Mutating a minibinder against a PemK/MazF family toxin

The target was a type II toxin-antitoxin system PemK/MazF family toxin from Pasteurellaceae.

Target sequence: MLIAELKWVDYNVPTRDDASLIILKPAYCLNLTLAIGAKDESGSDFFYTNIFNLGMIQREKLLMINKGIVIDLYTLDEIENHLKAIINKISGETWNDIVVQLKEYFDWEYQ

Starting binder sequence: SMVDMFIGYTDEELEIVKAITREQMAEVKAKIEPLRGQFTPKARALHREYGILRARLQGAEYRLAKNAAAAQ

The predicted pose of the binder on its target:
């Protein structure tokens, strides 16, 4: 039985401090690159999603995003802990069994 | 942020952006393929570049949808 594990997160901005400041804005949307692999194994596949807050929805009135997570958190550590918790609950006999579940939240690199 | 991209672009300009971005994505994907499954600094940098391009494509698609909604 394989268990999904978040190996790495990139907020696709120059520095982590930049991302930390962006998530404090009244309205924001950031795209994320995630490395997810099996627990206790090296290697990963890459996945993509967007994070945004309620203020972005309020500003835009209609927010049409393929994949996205609404965040009401104020630190990157809190966001990452919640992502880890969601991902760590996903398990399967094969890696593909895990990917089918991950695709409910994230876009897979081979998609 | 993809939501803020391409404000003021026409639908024709947005289709050009999408086509160019898709070409760039294909180029980066070709560089990623030999590194499949790796979690090296090189693979991470390429996947970051690919992620940025994906966000650009999504931004153009988002703007097309907003332009269509505004035309109603």
């Amino acid at each position: 039985m394989l268990i999904a594990e978040l190996k790495w997160v990139d907020y696709n901005v120059p520095t982590r401090d930049d991302a930390s400041l962006i998530i404090l804005k009244p309205a924001y949307c950031l795209n994320l690159t995630l490395a997810i692999g099996a627990k206790d194994e090296s290697g990963s596949d890459f996945f993509y999603t967007n994070i945004f807050n309620l203020g972005m929805i309020q500003r835009e009135k209609l927010l049409m995003i393929n994949k996205g997570i609404v965040i009401d958190l104020y630190t990157l550590d809190e966001i990452e802990n919640h992502l880890k918790a969601i991902i760590n609950k996903i398990s399967g006999e094969t890696w593909n069994d895990i990917v089918v579940q991950l695709k409910e939240y994230f876009d897979w690199e081979y998609q | 942020s993809m939501v803020d991209m391409f404000i003021g672009y026409t639908d024709e300009e947005l289709e050009i952006v999408k086509a160019i971005t898709r070409e760039q994505m294909a180029e980066v994907k070709a560089k990623i393929e030999p590194l499949r499954g790796q979690f090296t600094p090189k693979a991470r940098a390429l996947h970051r570049e690919y992620g940025i391009l994906r966000a650009r494509l999504q931004g153009a698609e988002y703007r097309l949808a907003k332009n269509a909604a505004a035309a109603q």

All structures and outcomes described here were predicted by computer, and none was checked in the laboratory.

Step 1. G51A added a methyl group in the binder's second helix, where glycine had only grazed the target's Asn12, Asn31, Thr33 and Tyr48. It probably made no difference to predicted binding, so the starting design remained the template, the base for further mutations. The alanine rested against target Tyr48, but binder His47 lost its hydrogen bond to that tyrosine, and packing against target Asp10 and Asn12 loosened. The gain and losses may have cancelled.

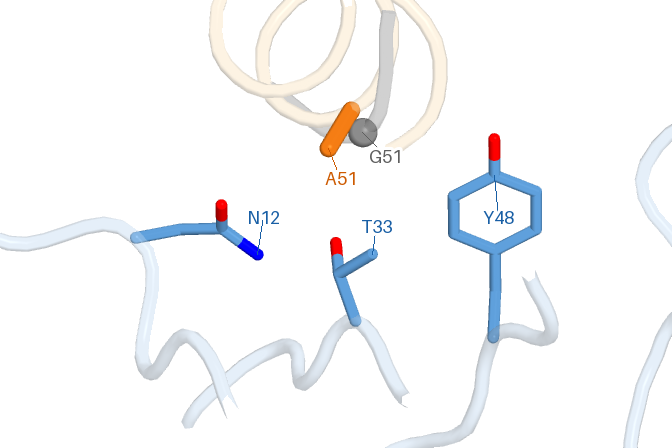
G51A beside target Asn12, Thr33 and Tyr48, with the old side chain in gray, the new one in orange and target residues in blue. Each close-up shows one of several predicted models, with close polar atoms joined by dashes; the discussion ignores those that don't recur across predictions.

Step 2. A65Y enlarged a helical alanine that lay against target Met64. From what the model said, it likely had no effect on binding, and it was not kept. The tyrosine reached target Leu62 as well as Met64, while binder Tyr62 let go of Met64 and binder Val3 of target Glu60. The ring apparently just redistributed contacts.

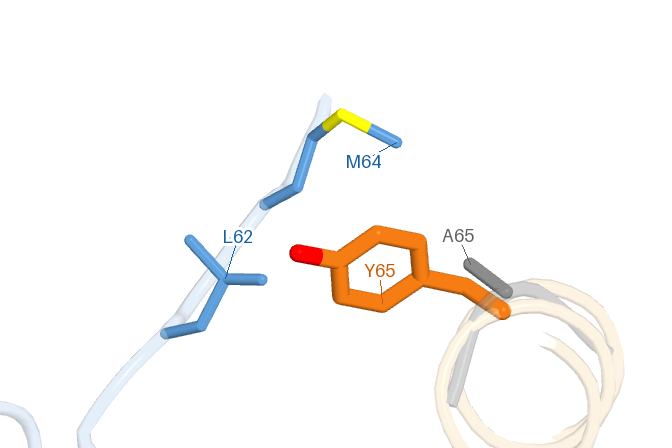
A65Y with target Leu62 and Met64.

Step 3. M2I and V3F altered the binder's N-terminal loop, where Met2 touched target Ile65 and Val3 sat among target Cys29, Met56, Glu60 and Leu63. The pair seemed to enhance predicted affinity, and this design became the template. Ile2 now met target Cys29, and Phe3 kept the valine's partners except for exchanging Leu63 for Leu62. Better filling of this largely hydrophobic patch may have outweighed the second helix's lost contacts with target Leu63 and Met64, though neither mutation could be credited alone.

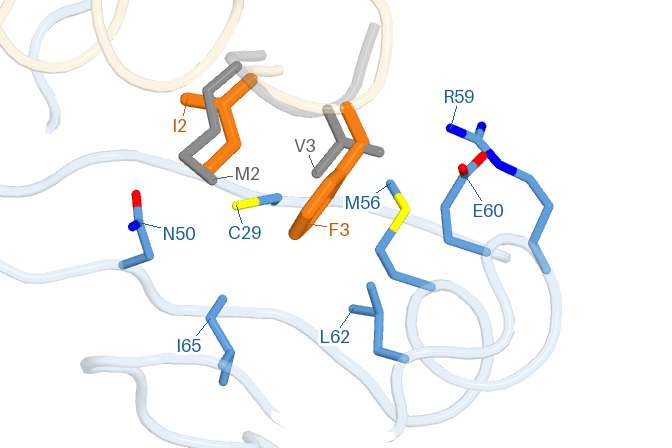
M2I and V3F with target residues including Cys29, Met56, Glu60, Leu62 and Ile65.

Step 4. R44K replaced a helical arginine that leaned on target Trp8. It probably left modelled binding unchanged, and the template stood. Lysine leaned on the same ring, suggesting that either long, positively charged side chain could serve.

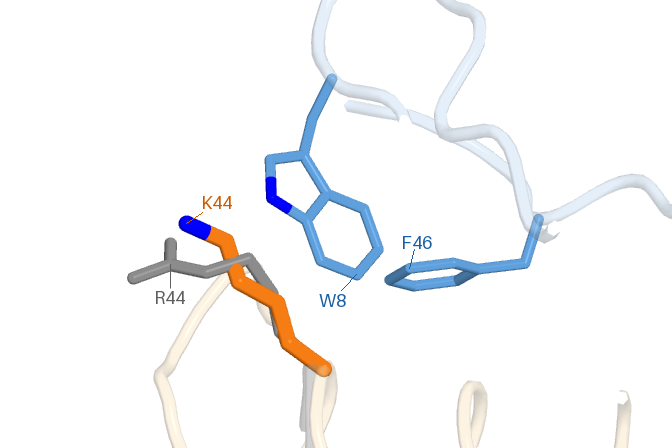
R44K with target Trp8 and Phe46.

Step 5. G51H and R54F put rings into the second helix. Gly51 had made only glancing contacts, whereas Arg54 lay along target Tyr48 and formed a salt bridge with target Asp107. By the model's account, the pair likely diminished binding greatly, and it was dropped. His51 hydrogen-bonded to target Asn12 and Thr33 and pressed against Asn31, Leu32 and Tyr48. Phe54 still touched Asp107 but could not pair with its charge. The lost salt bridge, crowding by the histidine, or both could have been responsible.

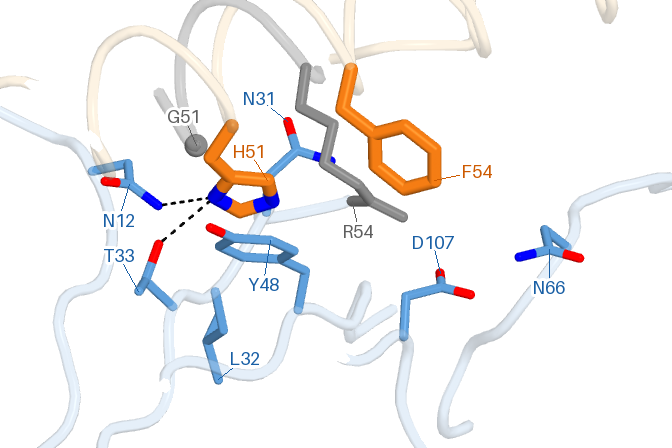
G51H and R54F with target residues including Asn12, Asn31, Thr33, Tyr48 and Asp107.

Step 6. A55T and Q58N changed neighbouring helical turns, where Ala55 touched target Asn31 and Gln58 hydrogen-bonded to target Asn50. They seemed to diminish predicted affinity sharply and were discarded. Thr55 gained a hydrogen bond to Asn31, but Asn58, one methylene shorter than glutamine, lost the bond to Asn50. Reach may have mattered, as may threonine's branched side chain, which suits helices less well than alanine's.

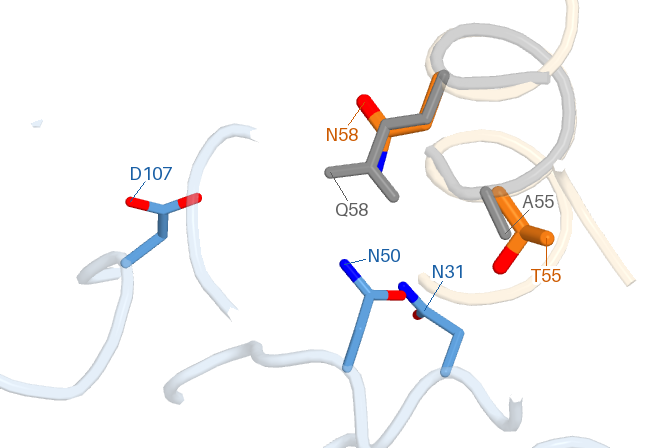
A55T and Q58N with target Asn31, Asn50 and Asp107.

Step 7. R36F and R48D replaced two binder arginines. Arg36, in the loop between the helices, hydrogen-bonded to target Tyr110. Helical Arg48 formed a salt bridge with target Asp10, touched Asn12 and bonded to the backbone of Val13. The pair probably impaired computed binding severely, so the template stayed. Phe36 touched Tyr110 without a hydrogen bond, and Asp48 set a negative charge beside Asp10. Repulsion was a plausible cause, although it could not be separated from the loop change.

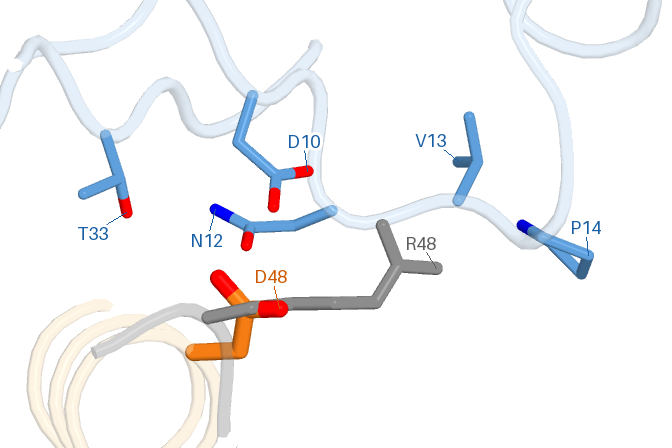
R48D with target Asp10, Asn12, Val13, Pro14 and Thr33.

Step 8. R36Y and H47F changed the arginine bonded to target Tyr110 and a helical histidine that touched target Phe46 and hydrogen-bonded to target Tyr48. The model indicated that binding likely fell a long way, and neither was kept. Tyr36 bonded instead to target Asp45 and Glu109, while Phe47 lay against target Trp8 and Phe46 with no polar group to offer Tyr48. The new contacts apparently could not make up for the original hydrogen bonds.

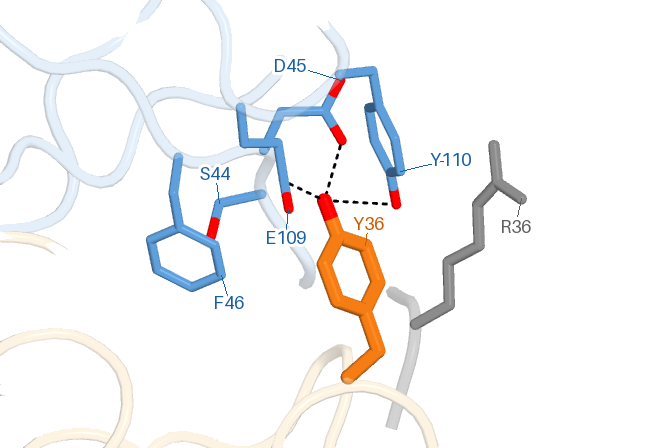
R36Y with target Ser44, Asp45, Phe46, Glu109 and Tyr110.

Step 9. D4M removed a charge from the N-terminal loop, where Asp4 formed a salt bridge with target Arg59 but also sat near negatively charged target Glu60. It seemed to diminish predicted affinity and was set aside. Methionine merely brushed Glu60, suggesting that the salt bridge was worth more than relief from the nearby repulsion.

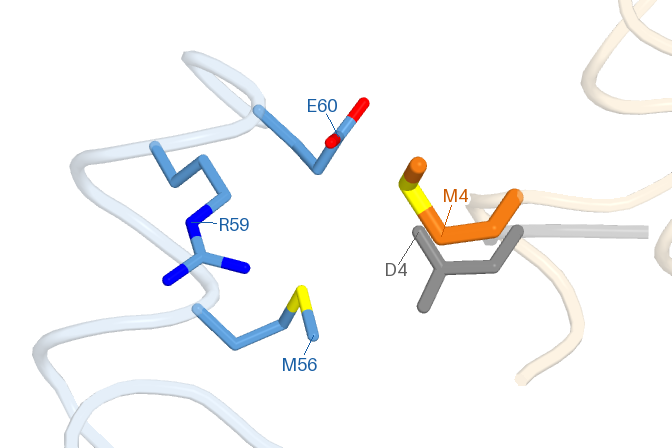
D4M with target Met56, Arg59 and Glu60.

Step 10. S1N and A69E altered opposite ends of the binder. Ser1 only skimmed target Cys29 and Met56, and Ala69 had no lasting target contact. Together they probably improved predicted binding, and both entered the template. Asn1 stayed at the fringe of the interface and Glu69 found no steady partner, although binder Tyr62 gained packing against target Glu60. These contacts did not clearly explain the gain.

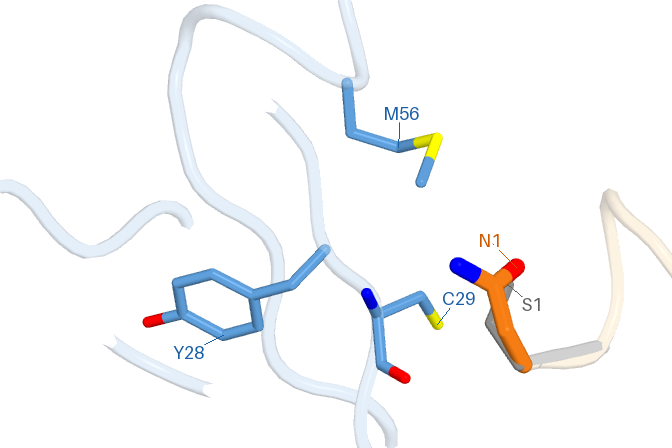
S1N with target Tyr28, Cys29 and Met56.

Step 11. N1W and G51S enlarged two lightly engaged binder residues, the terminal asparagine near target Cys29 and the helical glycine near target Thr33. From what the model said, they likely had no net effect on binding, and the template was unchanged. Trp1 reached target Asn31, while Ser51 hydrogen-bonded to target Asn12, Asn31 and Thr33 and touched Tyr48. Polar groups must give up water to form such bonds, which may be why they brought no evident benefit.

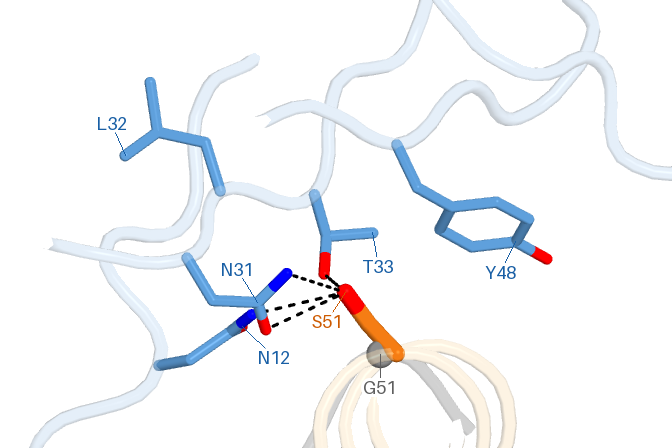
G51S with target Asn12, Asn31, Leu32, Thr33 and Tyr48.

Step 12. Q58Y replaced the helical glutamine that hydrogen-bonded to target Asn50. It probably impaired modelled binding and was not adopted. The tyrosine scarcely met Asn50, and the bond disappeared, as it had with asparagine in step 6. Glutamine's length and flexibility appeared to place its amide where Asn50 could use it.

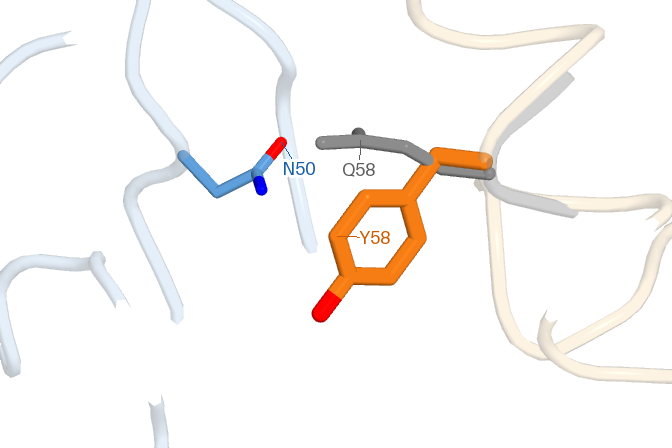
Q58Y with target Asn50.

Step 13. K42E reversed a charge early in the second helix, at a lysine with no persistent target partner. It seemed to leave predicted affinity intact and was not carried forward. Glutamate found no partner either, which fitted a position outside the interface. A new hydrogen bond from the backbone of binder Gly51 to target Asn31 gave no apparent advantage.

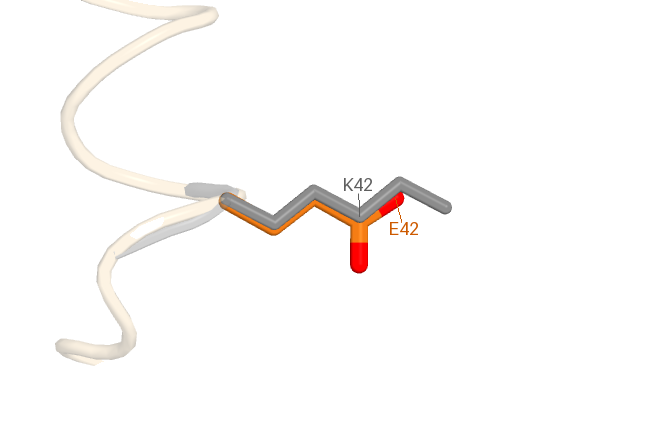
K42E, with no target residue near enough to be drawn.

Step 14. F39N put a small polar residue in the loop between the helices, where phenylalanine had nestled against target Trp8, Ala35 and Phe46. According to the model, it likely enhanced binding, and this design became the template. Asn39 settled against target Ser44, binder Gly37 formed a backbone-to-backbone hydrogen bond with that serine, and binder Ala43 met target Phe46. Removing the ring may have let the loop and the start of the helix sit closer to the target.

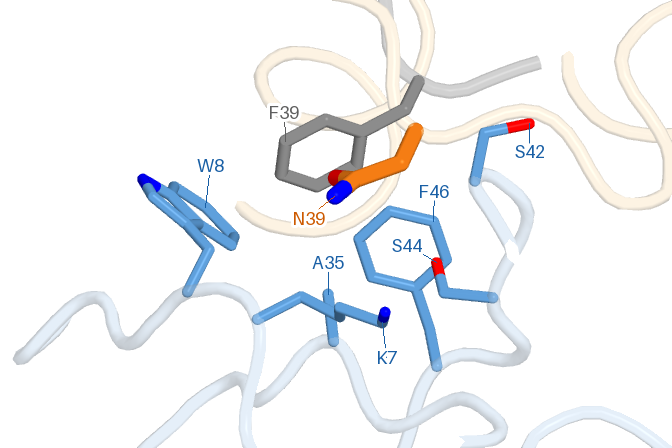
F39N with target residues including Trp8, Ala35, Ser44 and Phe46.

Step 15. Q38L changed the adjacent loop residue, a glutamine in faint contact with target Ser44 and Phe46. It probably made no difference to predicted binding, so glutamine stayed. Leucine's contacts were equally faint, presumably leaving its hydrophobic surface little to cover.

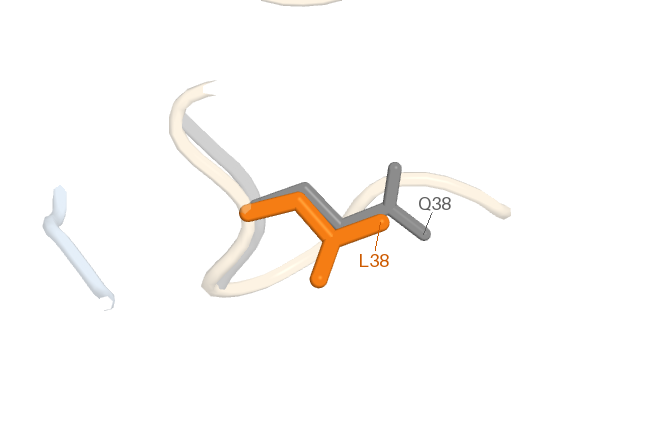
Q38L, with no target residue close enough to show.

Step 16. R48N and R54L removed the helical arginines that formed salt bridges with target Asp10 and Asp107, respectively. They seemed to diminish computed affinity, and the template kept both arginines. Asn48 hydrogen-bonded to target Asp10 and Asn12, and Leu54 preserved the contact with target Tyr48. Neutral contacts apparently did not replace the charge pairs, in keeping with steps 5 and 7, although neither arginine had been changed alone.

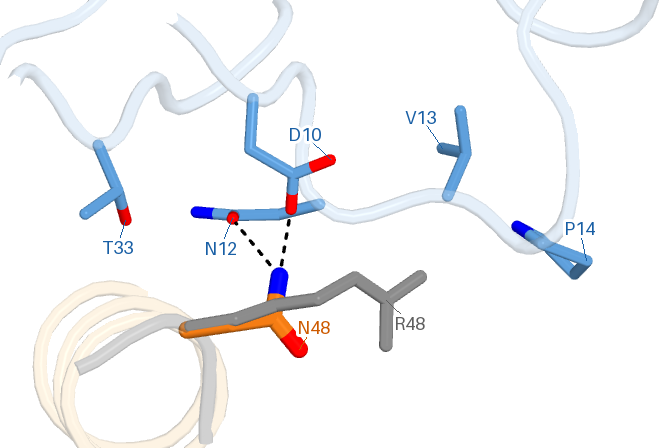
R48N with target Asp10, Asn12, Val13, Pro14 and Thr33.

Step 17. N1L and Y62Q replaced Asn1, by now resting on target Cys29, and helical Tyr62, which hydrogen-bonded to target Glu60. From what the model said, they likely weakened binding greatly, and both were dropped. Leu1 moved to target Ile22. Gln62 kept the Glu60 bond and added bonds to the target backbone at Leu62 and Met64, while binder Phe3 shifted from target Glu60 and Leu62 to Leu63 and Ile65. A displaced N-terminal loop might have been costly, but the contacts left the cause uncertain.

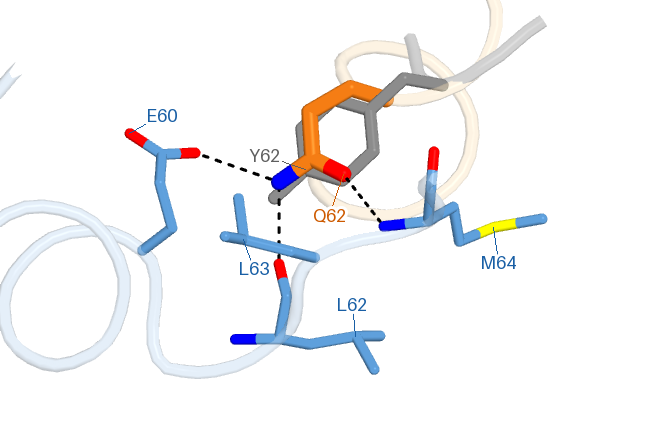
Y62Q with target Glu60, Leu62, Leu63 and Met64.

Step 18. F3D put a charge in place of the N-terminal ring that lay among target Cys29, Met56, Glu60 and Leu62. It probably impaired predicted binding severely and was rejected. Asp3 still touched Met56 and took over the salt bridge to target Arg59 from binder Asp4, which turned to target Lys25. Binder Lys66 also paired with target Glu60. These salt bridges apparently could not repay the loss of hydrophobic packing.

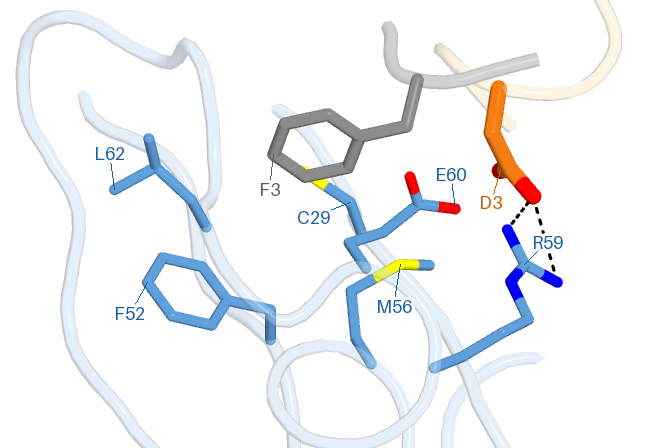
F3D with target Cys29, Phe52, Met56, Arg59, Glu60 and Leu62.

The best design overall was the template from step 14, carrying S1N, M2I, V3F, F39N and A69E. It was predicted to bind far better than the starting design, and its interface was modelled with confidence.

Final binder sequence: NIFDMFIGYTDEELEIVKAITREQMAEVKAKIEPLRGQNTPKARALHREYGILRARLQGAEYRLAKNAEAAQ

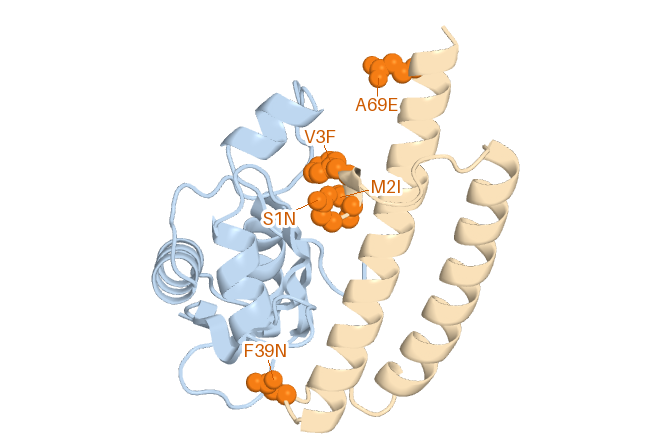
The whole final complex, with the target in pale blue, the binder in pale orange and side chains that differ from the start as orange spheres.

In the binder's loops, the predictions favored a hydrophobic N-terminal anchor, with Ile2 and Phe3 covering the patch around target Cys29 and Met56, and an acidic residue at position 4 facing target Arg59. Between the helices, they favored small, polar Asn39 over phenylalanine, with the nearby backbone bonded to target Ser44. The better designs also retained binder Arg36 against target Tyr110.

Along the second helix, the predictions favored matched polar partners: Arg48 and Arg54 for target Asp10 and Asp107, His47 for target Tyr48, Gln58 for target Asn50, and Tyr62 for target Glu60. Only Gln58 among these was tested alone, so the case for the others rested on paired mutations, as did the case for Arg36 and for keeping positions 51 and 55 small. Binder positions 38, 42, 44 and 65 tolerated the substitutions tried without benefiting.

The changes to avoid, by these predictions, were an acid in place of Phe3 or beside target Asp10, bulk at position 51 combined with loss of Arg54, and hydrophobic or aromatic replacements that gave up an established salt bridge or hydrogen bond.